Interviewer: The target is a GIY-YIG nuclease family protein from Bacteroidota: MKTKKELKDQYKQMEFPMGVFQVKCTVNEKVLVDNSVDIESKWNRHRMELKFGNHKNKDLQSDWNNYGEDKFVVETLSVLKKSEEENVNYNKELKALQNLIIEERKIENTY

The starting nanobody is: DVQLQASGGGSVQAGGSLRLSCVASQNIQSFVILGWYRQVPGSQRERVALIVRSVTQYAGSVEGRFTISRDNAKNSIYLQMNNLKPEDSAVYYCRAFSDKSYWGQGTQVTVSS

Predicted starting complex, target first:
């Protein structure tokens, strides 16, 4: 049985997940690995950029245009739990976690 | 270069406890991520627990049973393992990460049913 604190922490992570994720093309298994303090918000930004044709990654943009949105999935690779401290900048930790995950999973087929 | 020395493994019966230790040759505060991993023969090394900043996080299979901690004064990382199960048997490796990974040589944990 989870404690009250554990349930509160789980709910917080479900609502605003922070961590490392990837956008994967299911046709060729190619991925864009990224990180964010708010994974859902960052995915929404990627998706809008791809829909409007403005994404900086031209290979991803090309595959998006060719295969369509339904061939792409977002997958959380690792969550980074937020500390109880306020106004924490997580950029260093998120970047380190992203690089650690790329090494750990030997991710090579990337946009 | 950074050296990590892992110790504290051994044989215990199911339900038992072990405490693993990992001593670093440098100040562990210089690392962004500290962790413990484990590996059974024929499988990939899997993450068990991490410390990132002041926050700990665990693989679901060990949450509630294992506790990762650090002692900056002793340049040490610990893994307290309680209520051990046969599926916890593996070689356990400590890891320190900043811009690249540093690994300990591993310590064997064997849990008998």
């Amino acid at each position: 049985m989870k404690t009250k604190k554990e349930l509160k922490d789980q709910y917080k992570q479900m609502e605003f997940p922070m961590g490392v994720f990837q956008v994967k093309c299911t046709v060729n298994e190619k991925v864009l690995v990224d990180n964010s303090v708010d994974i859902e918000s960052k995915w929404n930004r990627h998706r809008m950029e791809l829909k409007f044709g403005n994404h900086k990654n031209k290979d991803l943009q090309s595959d998006w245009n060719n295969y369509g949105e339904d061939k792409f999935v977002v997958e959380t690779l690792s969550v980074l739990k937020k500390s109880e401290e306020e106004n924490v900048n997580y950029n260093k930790e998120l970047k380190a976690l992203q690089n650690l995950i790329i090494e750990e999973r030997k991710i090579e087929n990337t946009y | 270069d950074v050296q990590l020395q892992a110790s504290g493994g051994g044989s215990v019966q199911a339900g038992g406890s072990l405490r693993l230790s990992c001593v670093a040759s440098q100040n562990i505060q210089s690392f962004v991520i500290l962790g413990w991993y484990r590996q059974v023969p024929g499988s990939q090394r899997e993450r068990v627990a991490l410390i990132v900043r002041s926050v700990t996080q665990y693989a679901g299979s060990v949450e509630g049973r294992f506790t990762i901690s650090r002692d900056n004064a002793k340049n040490s990382i610990y893994l307290q393992m309680n209520n051990l199960k046969p599926e916890d048997s593996a070689v356990y490796y400590c890891r320190a990460f900043s811009d690249k990974s540093y690994w300990g040589q591993g310590t064997q944990v064997t849990v008998s049913s």

Designer: All structures and binding outcomes here are computed predictions, not measurements.

Interviewer: Numbering each chain sequentially, binder Val32 touches target Lys92, Glu93 and Ala96, and binder Val55 touches target Lys81 and Ser83. Would valine 32 to tyrosine with valine 55 to arginine change binding?

Designer: Yes, predicted binding is weaker, so the starting design remains the current lead. Arg55 forms a salt bridge to target Glu93 while binder Arg53 loses its own, and Tyr32 no longer touches Glu93. Either mutation could be responsible.

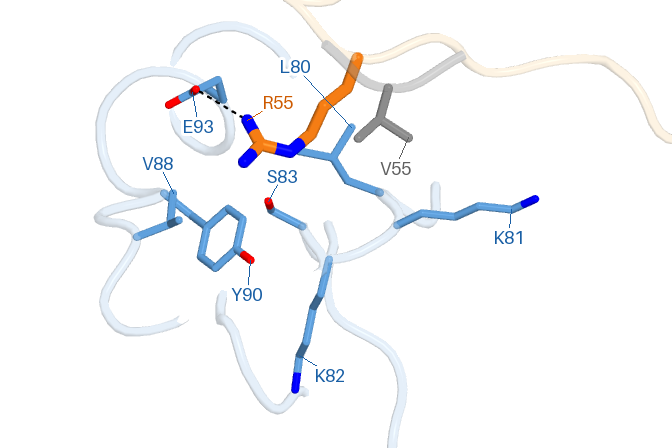
Valine 55 to arginine near target Leu80, Tyr90 and Glu93, with the old side chain gray, the new orange and target residues blue. In every panel, a dashed line is a polar contact in that particular model; the text follows the consensus of the predictions, so the two can differ.

Interviewer: Binder Ser101 hydrogen-bonds to target Glu103. Does serine 101 to threonine strengthen, weaken or preserve binding?

Designer: Weakens it, by this prediction. Threonine keeps a hydroxyl but loses the bond, perhaps because its extra methyl group turns it away.

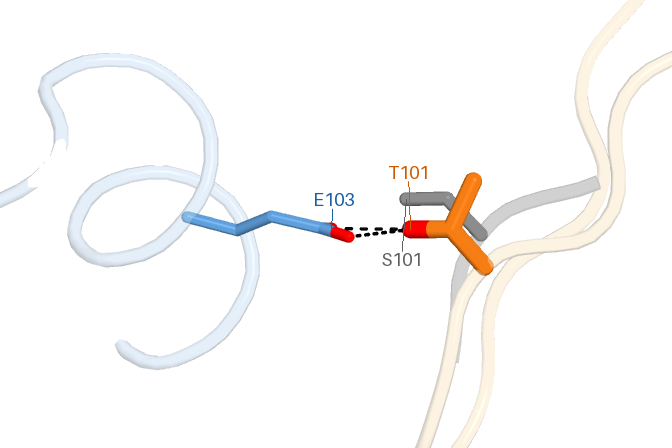
Serine 101 to threonine beside target Glu103.

Interviewer: Binder Phe97 rests against target Ala96, Asn99 and Leu100. Is the phenylalanine 97 to histidine variant tighter or looser than the current lead?

Designer: Tighter, as modelled, and it becomes the current lead. Histidine keeps that packing and adds hydrogen bonds to Asn99 and the Ala96 backbone, suggesting this helix suits a ring with polar edges.

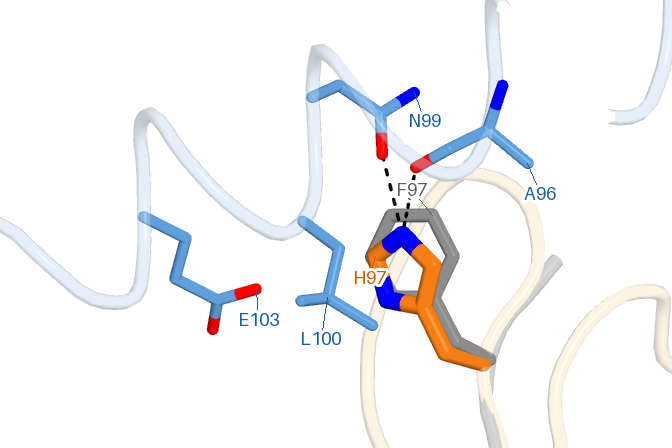
Phenylalanine 97 to histidine against target Ala96, Asn99 and Leu100.

Interviewer: Would serine 101 to phenylalanine, removing the hydroxyl bonded to target Glu103, alter binding?

Designer: Yes, it is predicted to bind more weakly. The ring lies against target Asn99 and Leu100, but binder Arg95 loses contact with Leu100. The new packing apparently cannot repay the losses.

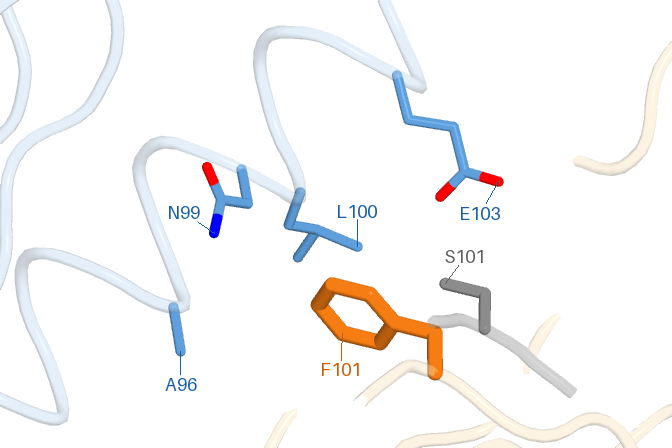
Serine 101 to phenylalanine near target Asn99, Leu100 and Glu103.

Interviewer: What is your estimate for serine 101 to alanine, at that same contact with target Glu103?

Designer: It greatly weakens predicted binding. Alanine makes no stable contact, and binder Arg95 loses its salt bridge to target Glu104. Small size alone seems insufficient.

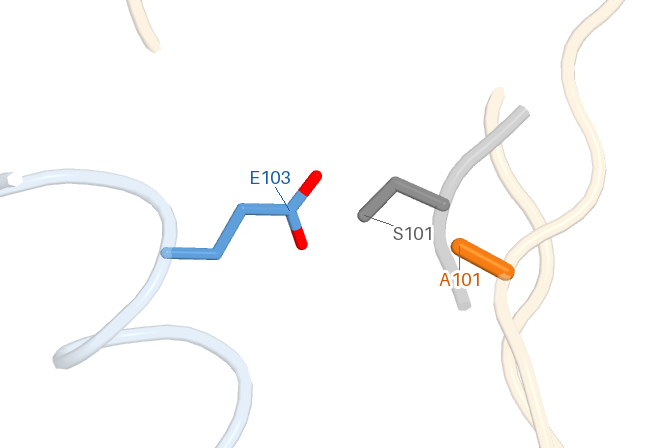
Serine 101 to alanine beside target Glu103.

Interviewer: Binder Ser54 only grazes target Ser83. Is the serine 54 to tyrosine variant tighter or looser?

Designer: Looser, as computed. Tyrosine settles against Ser83, but binder Val55 loses that contact and binder Gln57 loses its bond to the target's Lys81 backbone. The bulk may displace its neighbours.

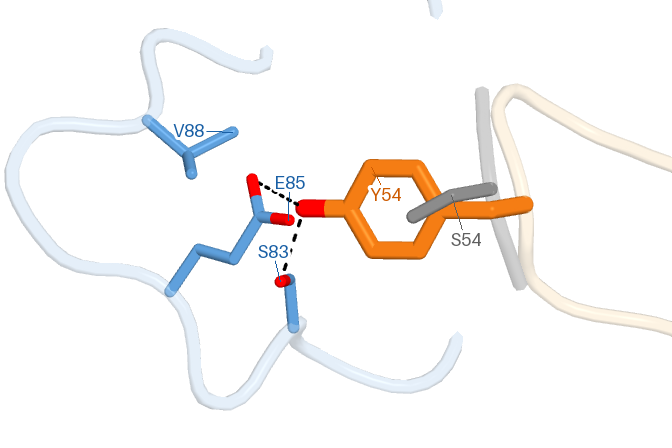
Serine 54 to tyrosine near target Ser83, Glu85 and Val88.

Interviewer: Binder Asp99 scarcely reaches target Asn99. Would aspartate 99 to glutamate make a difference?

Designer: No, essentially none is predicted, so aspartate stays. The longer acid still only brushes Asn99, which probably explains the indifference.

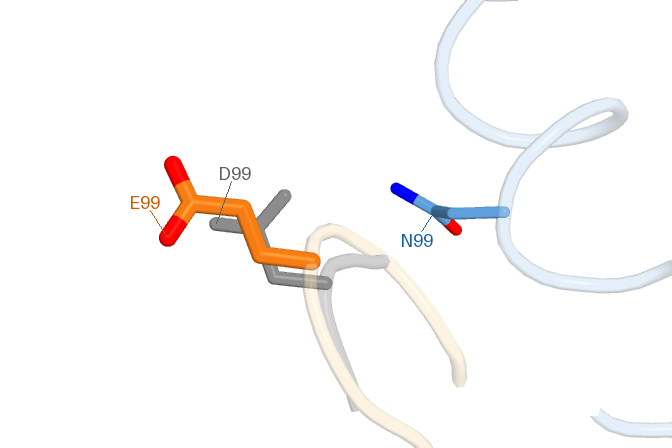
Aspartate 99 to glutamate beside target Asn99.

Interviewer: Does serine 101 to asparagine, another replacement for target Glu103's hydrogen-bond partner, strengthen, weaken or preserve binding?

Designer: Weakens it sharply, by this prediction. The amide hardly reaches Glu103, and binder His97 loses its bond to the target's Ala96 backbone. Serine's particular geometry seems to matter more than polarity.

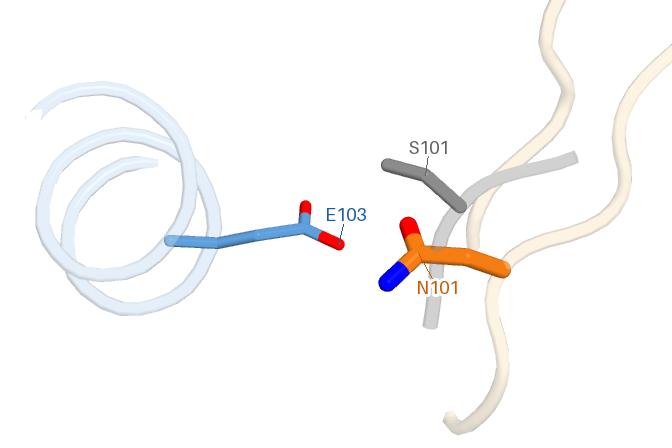
Serine 101 to asparagine beside target Glu103.

Interviewer: Binder Ser54 grazes target Ser83, while binder Gln57 bonds to the backbone of target Val79 and Lys81. Is serine 54 to aspartate with glutamine 57 to tyrosine tighter or looser?

Designer: Tighter in the model, and both join the current lead. Asp54 hydrogen-bonds to target Ser83 and the Glu84 backbone, Tyr57 keeps the Lys81 contacts, and binder Arg53 gains a salt bridge to target Glu85. A better grip on this target loop is plausible, though the mutations' shares are unresolved.

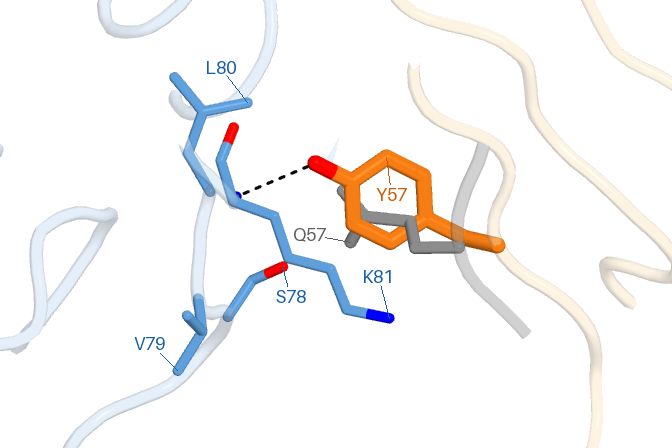
Glutamine 57 to tyrosine near target Val79 and Lys81.

Interviewer: Binder Val55 now touches only target Lys81. Would valine 55 to arginine alone change binding?

Designer: Yes, predicted binding is stronger, making this the current lead. Arginine lies along target Lys81, Lys82 and Ser83, bonds to the Lys81 backbone and pairs with Glu93, probably tying loop to helix. Its earlier showing may reflect the accompanying Tyr32 or the different neighbours it had then.

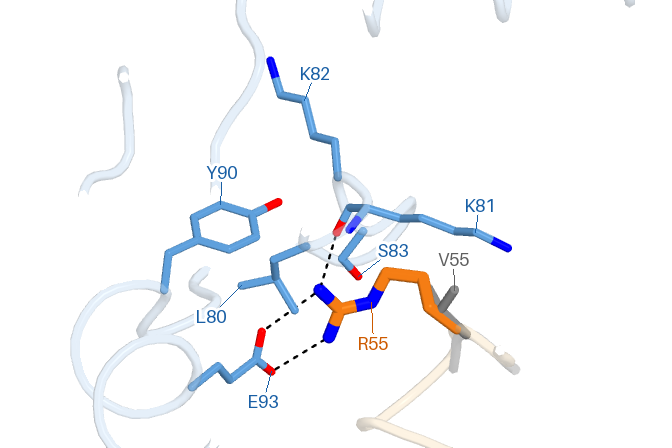
Valine 55 to arginine near target Lys81, Lys82, Ser83 and Glu93.

Interviewer: Binder Arg53 pairs with target Glu85 and Glu93, and binder Asp54 bonds to target Ser83 and Glu84. What is your estimate for arginine 53 to tryptophan with aspartate 54 to serine?

Designer: Predicted binding weakens greatly. Tryptophan leans on Glu93 without balancing its charge, and serine holds no lasting contact. Both losses probably contribute.

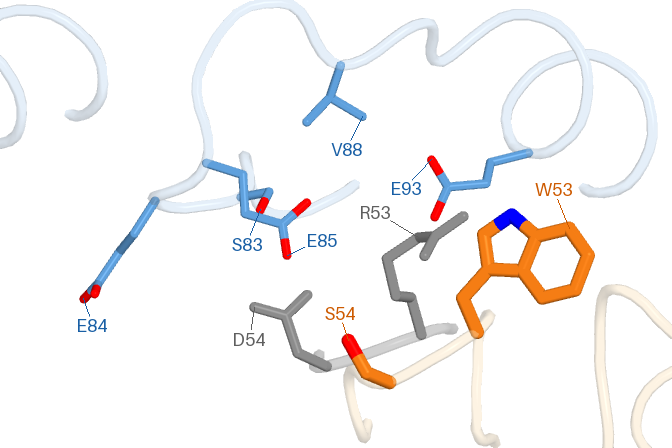
Arginine 53 to tryptophan and aspartate 54 to serine near target Ser83, Glu85 and Glu93.

Interviewer: Binder Arg95 touches target Leu100 and forms salt bridges with Glu103 and Glu104. Is the arginine 95 to glutamine variant tighter or looser?

Designer: Neither; modelled affinity roughly matches the current lead, which stays. Both bridges vanish, but binder Leu50 and His97 gain contacts with Leu100, possibly compensating.

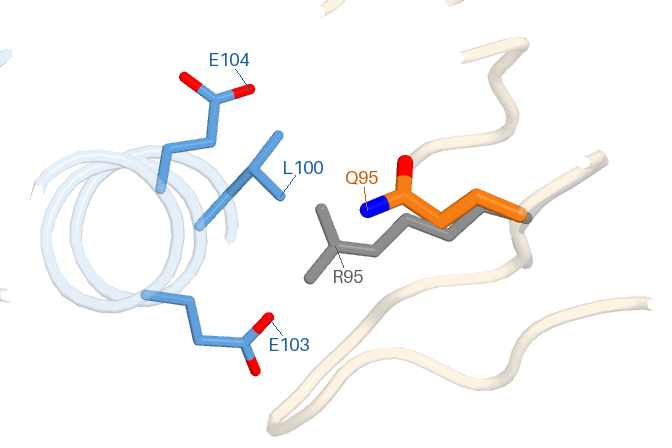
Arginine 95 to glutamine near target Leu100, Glu103 and Glu104.

Interviewer: Would arginine 53 to valine, replacing the partner of target Glu85 and Glu93, affect binding?

Designer: Yes, it is expected to bind more weakly. Valine touches Glu93 but forms neither salt bridge, and binder Asp54 loses its bond to the target's Glu84 backbone. This acidic patch appears to favor a long, positive side chain.

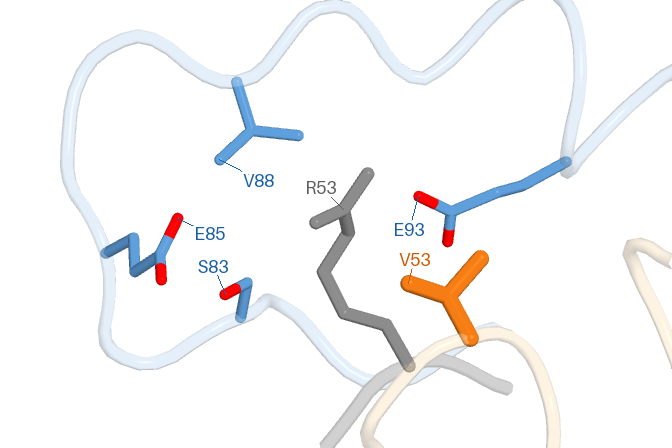
Arginine 53 to valine near target Glu85 and Glu93.

Interviewer: Binder Ile33 nestles against target Ala96, Leu97 and Leu100. Does isoleucine 33 to aspartate strengthen, weaken or preserve binding?

Designer: Weakens it severely, by this prediction. The variant cannot be placed reliably, so its contacts are unknown. Burying a charge against that hydrophobic patch is the likely cost.

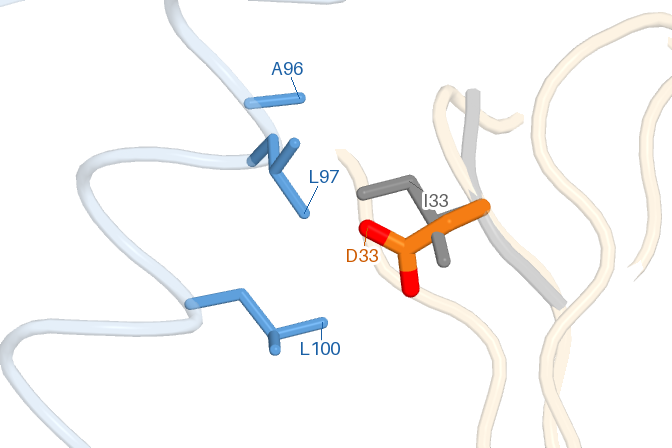
Isoleucine 33 to aspartate, overlaid on the earlier design's pose, near target Ala96, Leu97 and Leu100.

Interviewer: Binder Arg55 spans target Lys81 through Ser83 and reaches Glu93. Is the arginine 55 to serine variant tighter or looser?

Designer: Looser, as modelled. Serine keeps only the packing against Lys81, and binder Arg53 loses its bridge to target Glu85. Arginine's reach and charge probably support its neighbours too.

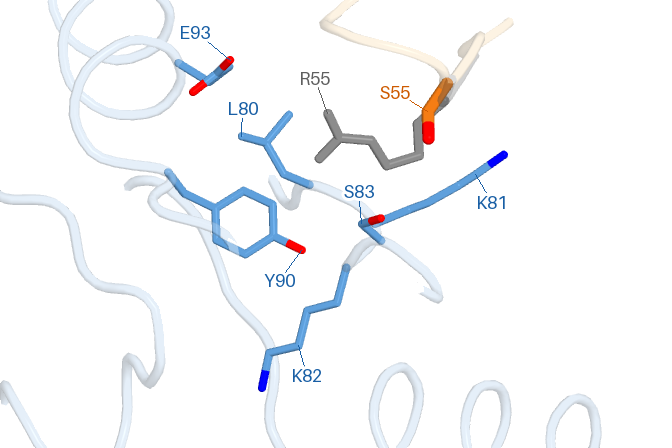
Arginine 55 to serine near target Lys81, Ser83 and Glu93.

Interviewer: Would arginine 95 to lysine, at the bridges to target Glu103 and Glu104, change binding?

Designer: No, predicted binding is essentially unchanged, and arginine stays. Lysine keeps only the Glu103 bridge, while binder Ser101 regains a bond to Glu103 that the current lead lacks. As with glutamine, the double bridge looks dispensable.

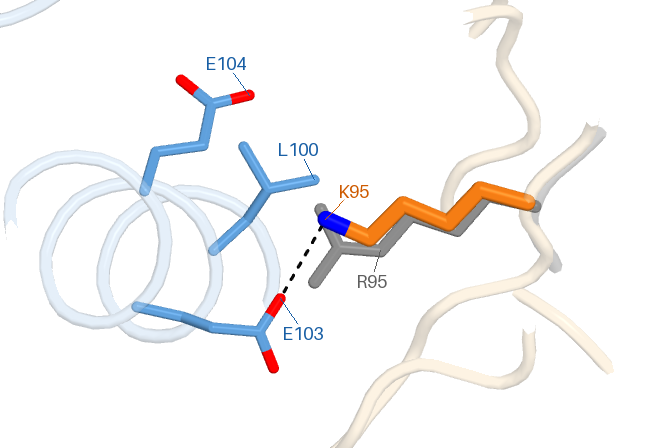
Arginine 95 to lysine near target Glu103 and Glu104.

Interviewer: Binder Ser98 skims target Ala96 and Asn99. What is your estimate for serine 98 to glycine?

Designer: It preserves predicted binding and is not carried forward. Glycine's contact is equally faint, so the serine side chain probably contributes little.

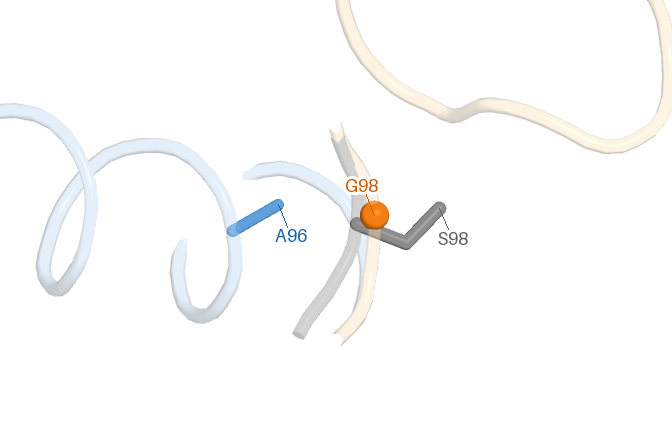
Serine 98 to glycine beside target Ala96.

Interviewer: At the link between the target's Lys81 loop and Glu93, is the arginine 55 to alanine variant tighter or looser?

Designer: Looser, as computed. Like serine, alanine touches only Lys81, and binder Asp54 loses its hydrogen bond to target Ser83. Short side chains, polar or not, apparently cannot span this gap.

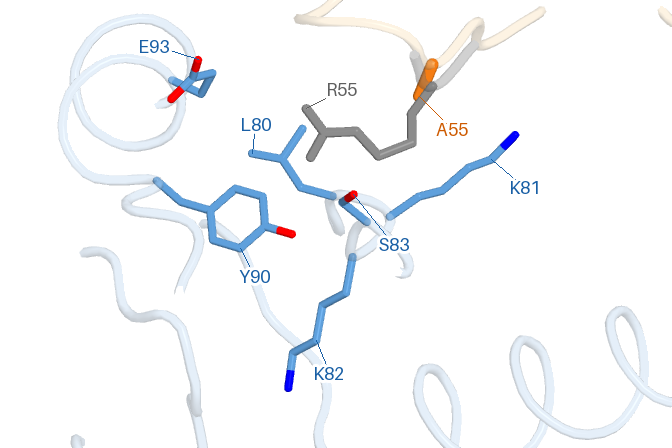
Arginine 55 to alanine near target Lys81, Ser83 and Glu93.

Interviewer: Binder Asp54 bonds to target Ser83 and Glu84, while binder Ser98 skims target Ala96 and Asn99. Would aspartate 54 to asparagine with serine 98 to leucine alter binding?

Designer: Yes, predicted binding is much weaker. Asn54 has no stable contact, binder Arg53 loses target Glu85, and Leu98 remains peripheral. That points toward the lost aspartate, although leucine's effect is not isolated.

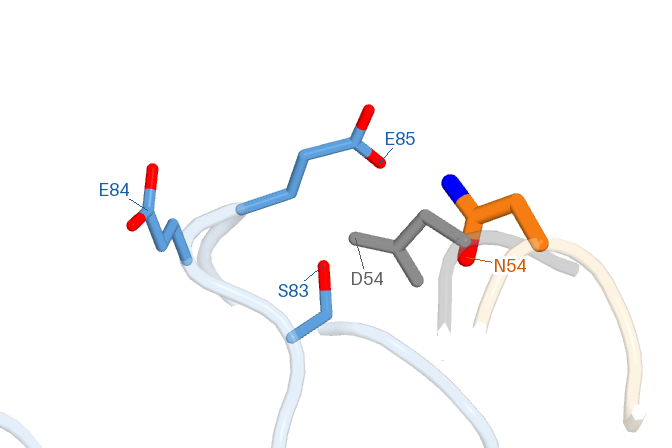
Aspartate 54 to asparagine near target Ser83, Glu84 and Glu85.

Interviewer: Which design comes out best overall?

Designer: The current lead, predicted to bind far better than the start, with a confidently modelled interface. It carries serine 54 to aspartate, valine 55 to arginine, glutamine 57 to tyrosine and phenylalanine 97 to histidine: DVQLQASGGGSVQAGGSLRLSCVASQNIQSFVILGWYRQVPGSQRERVALIVRDRTYYAGSVEGRFTISRDNAKNSIYLQMNNLKPEDSAVYYCRAHSDKSYWGQGTQVTVSS

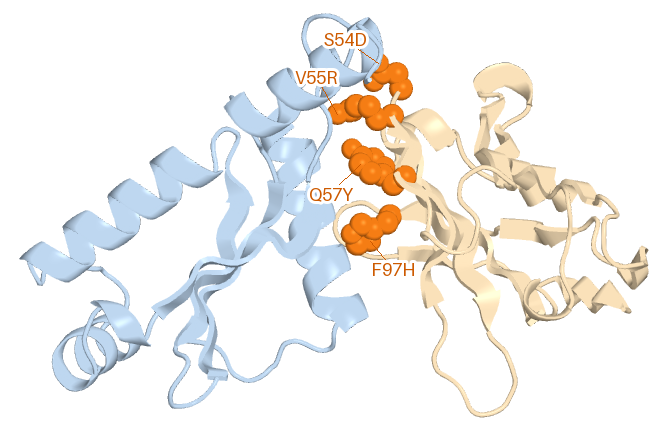
The final complex, with the target pale blue, the binder pale orange and side chains that differ from the start as orange spheres.

Interviewer: What does this target want from a binder?

Designer: Against the target helix around Ala96 and Leu100, the predictions favor a binder with hydrophobic Ile33 and a ring that also hydrogen-bonds, His97. Binder Tyr37 and Arg47 hold target Glu104, though no variant tests them.

Around the target's Lys81 to Glu85 loop and Glu93, they favor long, positive Arg53 and Arg55 on the binder, together with the Asp54 and Tyr57 pair. Asp54's hydrogen bonds seem to outweigh its closeness to the like-charged target Glu85.

They also favor keeping binder Ser101, although its hydrogen bond is absent from the final model and may not be the whole explanation. Binder positions 95, 98 and 99 tolerate the single mutations tried. The changes to avoid are an acid at 33, uncharged replacements at 53, short side chains at 55 and, probably, bulk or loss of the acid at 54.